The target is a RelE/ParE family toxin from a Coriobacteriales type II toxin-antitoxin system: MPAPRILPAAYEDILNIADYRIREVGPNSAETITNRLLDTSDLLEETPLIGPLHHDPALQSMGYRKLLCGHYVCIYRIVDDIPIVYRVFHESQNYTADFLWEM

The starting binder is a nanobody (VHH): EVQVVESGGGLVQPGGSLRLSCAASGFTFSNVELIYGWYRQAPGNQHERVAIIMLDGTTKYPDSVKGRFTISRDNAKNTGYLQMNSLKSEDTAVYYCATLFVYGHRWGYLYWGQGTQVTVSS

In silico complex, binder last:
């Protein structure tokens, strides 16, 4: 299975998470969470279906899955056998409407 | 082992300039690309991001330093830079470089340096 592809918007999400953690907690927290997110996303290479289909009916109907890493969720789907990570959100965010608006 | 090391700090008078460097080393592969970010922290304050340069070369700055600070990089040397002009006493802080390694279509890890002191005082 090909390695997961991380879209630019997901890069921005991880950088924003890192920035928040550096500012509010400290640099070690930012290193820890970004490295865990990256290690978790690497699971998609061997086990692309590890994340269940998203619970929101609109996202589910489009094939989006969620992969949990602590309090963060990677939103991904498989396109032409490639796991593609679209966004990374905090689990407390009400991201579903904004994500659907942006495609 | 991957390391990120800042240098170029020092004591400077108000209105002066400093150029900080961020050297990334210790990776075992040659096709690494880096996103560089500069942060600063004064005693008793939170860290503040003062510059970031993305893979495509896009730069961003907060209003507190915009027009005075310029981030740049030399990808051949795996080195990022922060040119700080028109320095003020409020810029006194420890400056840290954070890097996010990217290789292929995947991220590497985030690394954070030990910091370099900048002191703006007459």
């Amino acid at each position: 299975m090909p390695a997961p592809r991380i879209l630019p918007a997901a890069y921005e999400d991880i950088l924003n998470i890192a920035d928040y953690r550096i500012r509010e907690v400290g640099p070690n927290s930012a290193e820890t969470i970004t490295n865990r997110l990256l290690d978790t996303s690497d699971l998609l290479e061997e086990t692309p279906l590890i994340g269940p289909l998203h619970h929101d009916p609109a996202l589910q109907s489009m094939g989006y899955r969620k992969l949990l890493c602590g309090h963060y969720v990677c939103i991904y789907r498989i396109v032409d056998d490639i796991p593609i990570v679209y966004r990374v959100f905090h689990e407390s965010q009400n991201y579903t409407a904004d994500f659907l608006w942006e495609m | 082992e991957v390391q990120v090391v800042e240098s170029g700090g020092g004591l400077v008078q108000p209105g002066g300039s400093l150029r900080l460097s961020c050297a990334a080393s210790g990776f075992t592969f040659s096709n690494v690309e880096l996103i560089y970010g500069w942060y600063r922290q004064a005693p008793g304050n939170q860290h503040e991001r003062v510059a970031i340069i993305m893979l495509d070369g896009t730069t961003k700055y907060p209003d507190s330093v915009k027009g005075r600070f310029t981030i740049s990089r030399d990808n051949a040397k795996n080195t990022g830079y922060l040119q700080m002009n028109s320095l003020k006493s409020e810029d006194t802080a420890v400056y840290y470089c954070a890097t996010l390694f990217v290789y292929g279509h995947r991220w590497g890890y985030l690394y954070w340096g030990q910091g370099t002191q900048v002191t703006v005082s007459s």

The site is mostly helical, spanning target Y11 to E45, with A3 and P4 in a loop. Nanobody CDR1 and CDR2 meet target E12 and L15, the framework covers the stretch from D19 to P27, and CDR3 reaches Y11 and the face from E31 to D42. Numbering is sequential along each chain, and all mutations are in the binder. Plausible as they may be, the structures and binding effects here are computed rather than measured.

The first trial changes R to T at position 106 and Y to P at position 109, both in CDR3, and comes out about level in the prediction. Binder T106 trades a salt bridge to target D42 for hydrogen bonds with Y11 and S41. Proline cannot donate the old hydrogen bond to target D39 and rests on L38. The exchanges may cancel, and the start remains the working design.

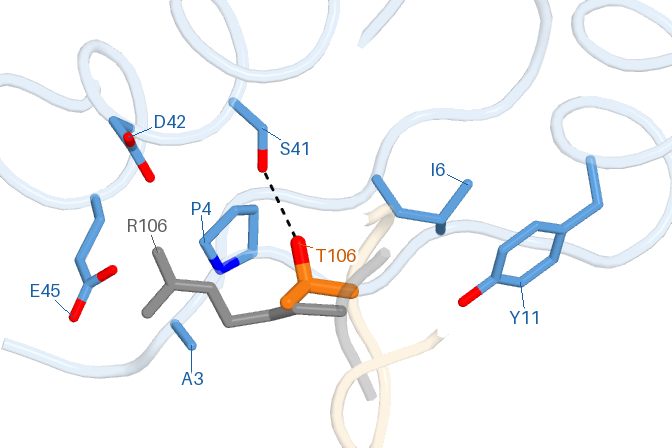
R to T at position 106, with the old side chain gray, the new one orange, and target residues including Y11, S41 and D42 blue. The close-ups each come from a single predicted structure, whose polar contacts are dashed; the text follows the consensus of the predictions, so the two can differ.

Next, W to D at position 107 and L to A at position 110 leave the score essentially unchanged, so neither is kept. Binder W107 lies against target I6, Y11, I14 and L38, whereas aspartate finds no lasting partner. Binder A110 retains target T34 and adds a backbone hydrogen bond to N35. The contacts do not explain why losing so much packing costs so little.

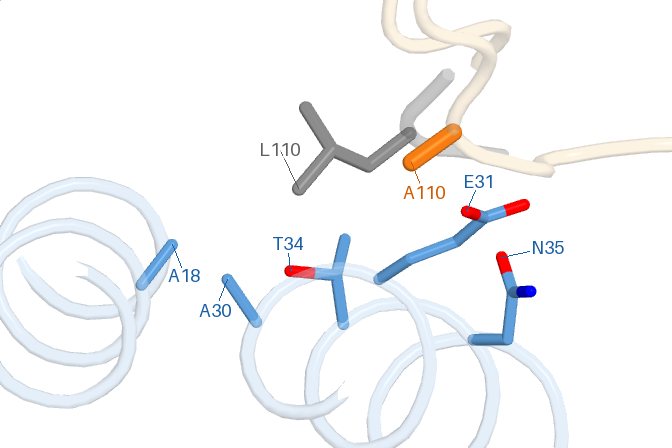
L to A at position 110, beside target E31, T34 and N35.

With Y to R at position 109 and L to F at position 110, the nanobody comes out far ahead in the prediction and becomes the working design. Binder R109 replaces a hydrogen bond to target D39 with a salt bridge. Binder F110 keeps leucine's contacts with target A30, E31 and T34, reaches I22, and bonds to N35 through its backbone. Both charge pairing and the broader aromatic surface could contribute.

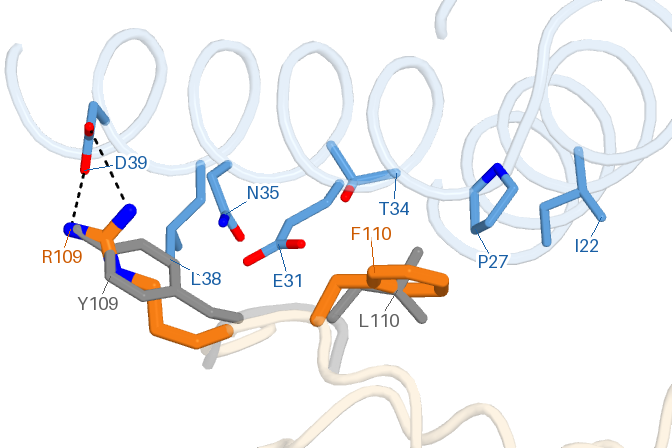
Y to R at position 109 and L to F at position 110, with target I22, T34, N35 and D39.

Changing W to Y at position 107 and F to L at position 110 is far inferior by the score. Binder Y107 hydrogen bonds to the target backbone at P4 and I6, but L110 loses target I22, A30 and E31. The new bonds apparently cannot make up for the lost packing.

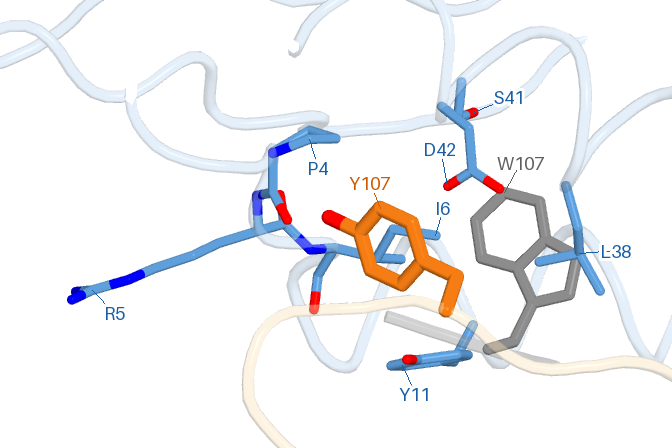
W to Y at position 107, among target P4, I6, Y11 and L38.

The fifth trial, V to I at position 102 with W to R at position 107, is superior by the score, and both mutations carry forward. The larger binder I102 reaches target Y11, where valine has no stable contact. Binder R107 leaves tryptophan's hydrophobic partners for target D42, whose charge may suit it. Meanwhile, binder F110 exchanges target I22 for A18.

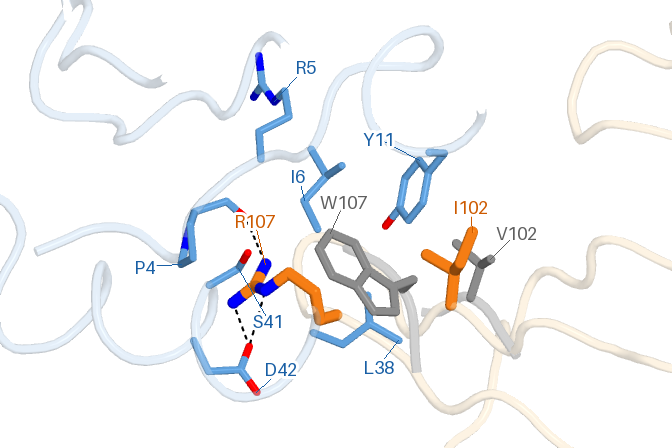
V to I at position 102 and W to R at position 107, near target I6, Y11 and D42.

Pairing G to L at position 108 with R to H at position 109 puts the design far behind in the prediction. Binder L108 gains packing against target Y11 and L38, but the shorter, mostly neutral histidine loses the D39 salt bridge. The backbone bond from binder F110 to target N35 also disappears. Lost charge or a loop displaced by leucine could be responsible.

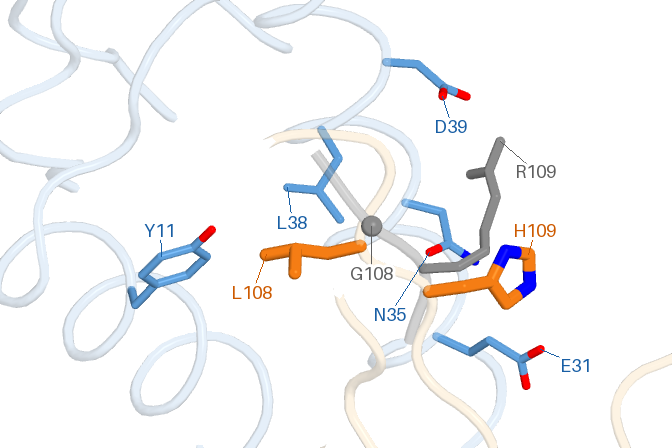
G to L at position 108 and R to H at position 109, with target Y11, L38 and D39.

H to G at position 105 together with F to L at position 110 is much inferior by the score. Binder residue 105 only grazes the target in either form, while L110 gives up target A18 and E31, making the missing phenyl ring the likelier cause.

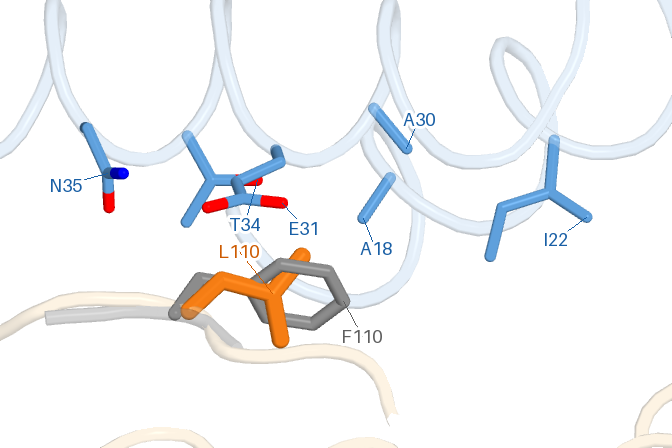
F to L at position 110, facing target A18, E31 and T34.

The variant with R to I at position 107 and F to Y at position 110 comes out behind in the prediction. Binder I107 settles against target P4, I6, L38 and S41, and Y110 keeps the ring's contacts while adding L15. Contacts alone do not explain the drop, though burying a hydroxyl or removing a positive charge might.

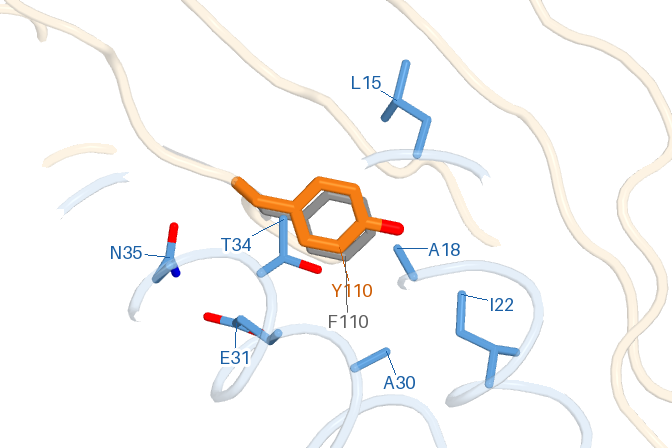
F to Y at position 110, near target L15, A18 and T34.

In the ninth trial, R to N at position 107 and F to K at position 110 prove far inferior by the score. Binder N107 has no persistent contact, K110 merely brushes target E31, and the nanobody shifts on the toxin. A flexible, charged lysine probably substitutes poorly for a flat nonpolar ring.

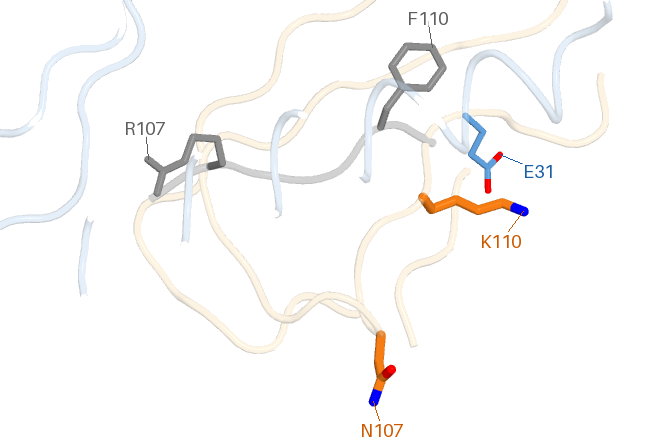
R to N at position 107 and F to K at position 110 near target E31, with the old binder overlaid on the new pose.

Combining G to D at position 108 with F to V at position 110 lands far behind in the prediction. Binder D108 hydrogen bonds to target Y11, but V110 retains only the backbone bond to N35, and binder Y39 loses its bond to target D19. Valine seems too short to cover the ring's patch.

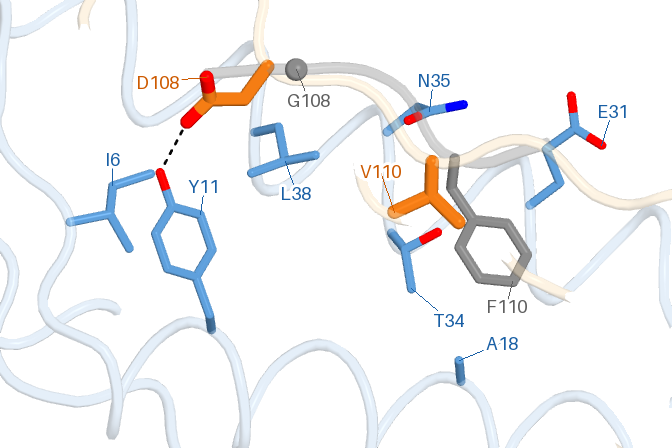
G to D at position 108 and F to V at position 110, with target Y11, T34, N35 and L38.

By the score, R to I at position 107 with F to V at position 110 is greatly inferior. The model cannot place this binder reliably, so there are no new contacts to interpret.

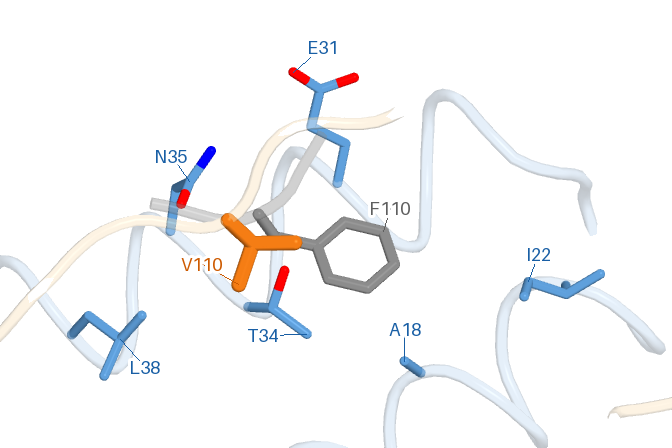
F to V at position 110, with target A18, E31 and T34.

The twelfth trial makes H to G at position 105 and R to Y at position 107, and roughly ties in the prediction, leaving the working design as it is. Binder G105 skims the target around P4, and Y107 only lightly meets D42. Neither original side chain appears essential.

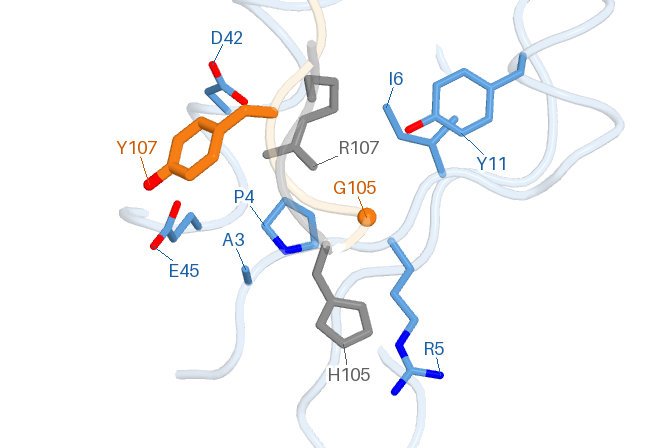
H to G at position 105 and R to Y at position 107, near target P4, Y11 and D42.

H to G at position 105 with G to A at position 108 comes out ahead in the prediction, and both join the working design. Binder G105 holds no steady contact, while the methyl of A108 turns a glancing approach to target L38 into packing. That is a plausible source of the gain, although glycine could also help the loop bend.

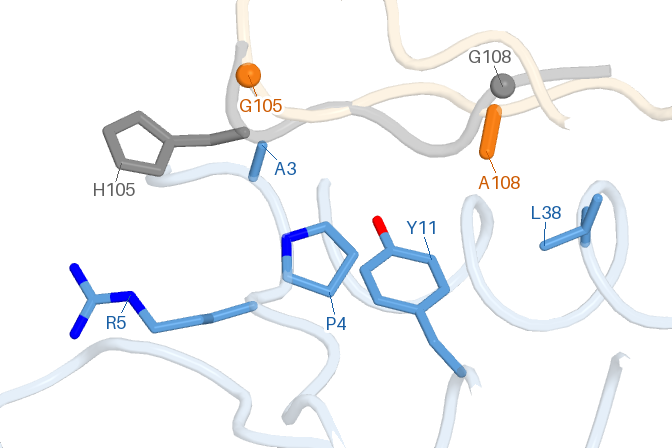
H to G at position 105 and G to A at position 108, with target P4, Y11 and L38.

Mutating L to F at position 100 and R to T at position 109 gives a design far inferior by the score. Binder F100 adds target I14 and T34 to its contacts, but T109 loses the D39 salt bridge, and binder F110 leaves target A18. The missing charge, crowding between the rings, or both may be to blame.

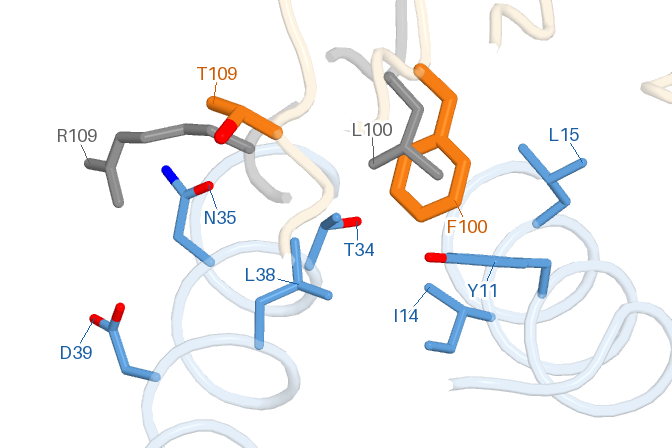
L to F at position 100 and R to T at position 109, among target I14, L15, T34 and D39.

I to M at position 102 plus F to L at position 110 falls far behind in the prediction. The original residues meet target Y11 and the patch around T34, respectively, but no dependable arrangement emerges for the variant, so the structural cause is unclear.

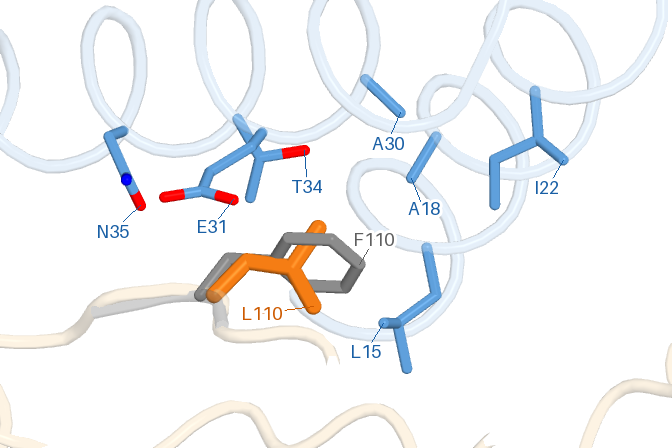
F to L at position 110, beside target A18, E31 and T34.

L to I at position 34, in CDR1, with F to I at position 101, in CDR3, is superior by the score and is kept. Neither binder position contacts the target consistently before or after, so any effect is presumably indirect, perhaps through loop shape.

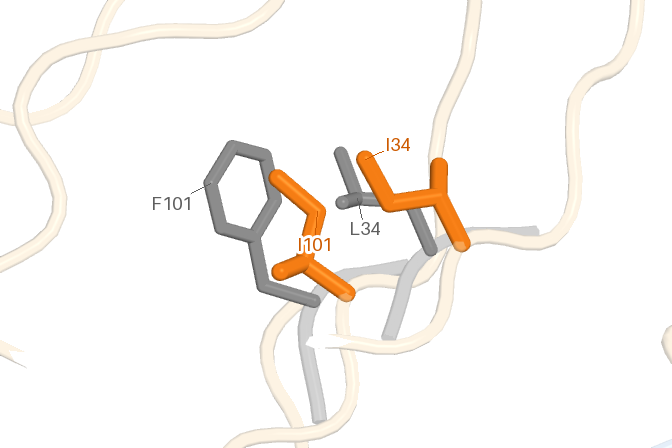
L to I at position 34 and F to I at position 101, with no target residue close enough to draw.

That makes the best design overall, far ahead of the start in the prediction and with a confidently modelled interface: EVQVVESGGGLVQPGGSLRLSCAASGFTFSNVEIIYGWYRQAPGNQHERVAIIMLDGTTKYPDSVKGRFTISRDNAKNTGYLQMNSLKSEDTAVYYCATLIIYGGRRARFYWGQGTQVTVSS

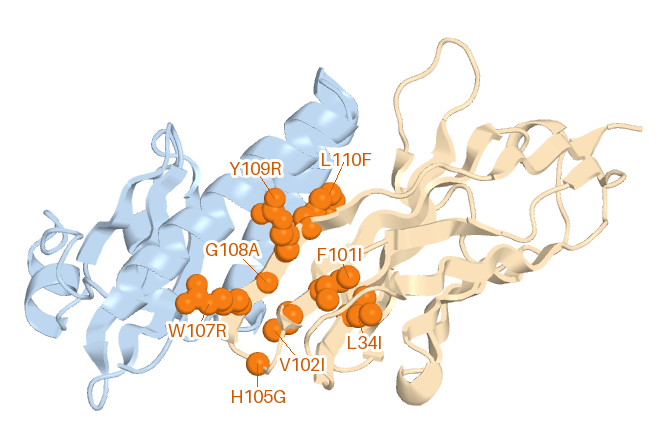
The final complex, with the target pale blue, the binder pale orange and side chains that differ from the start as orange spheres.

For this target, the predictions favor phenylalanine at binder position 110, against target A18, E31 and T34, and arginine at binder 109, paired with target D39. Every trial that removes either falls behind, though always with a second mutation present. Around them, the favored binder has aliphatic residues at 100 and 102 against target Y11 and a small alanine at 108 against L38. Binder positions 105 to 107 look more tolerant, although R106 and R107 both end up paired with target E45.

The remaining interface goes untested: binder I35 and M54 cover target L15, binder K60 and Y39 bond to target E12 and D19, and binder H47 and W112 rest on target I22 and P27. The predictions argue against aliphatic, charged or hydroxyl-bearing replacements for binder F110, and against giving up the charge of R109, even when the same variant gains contacts elsewhere.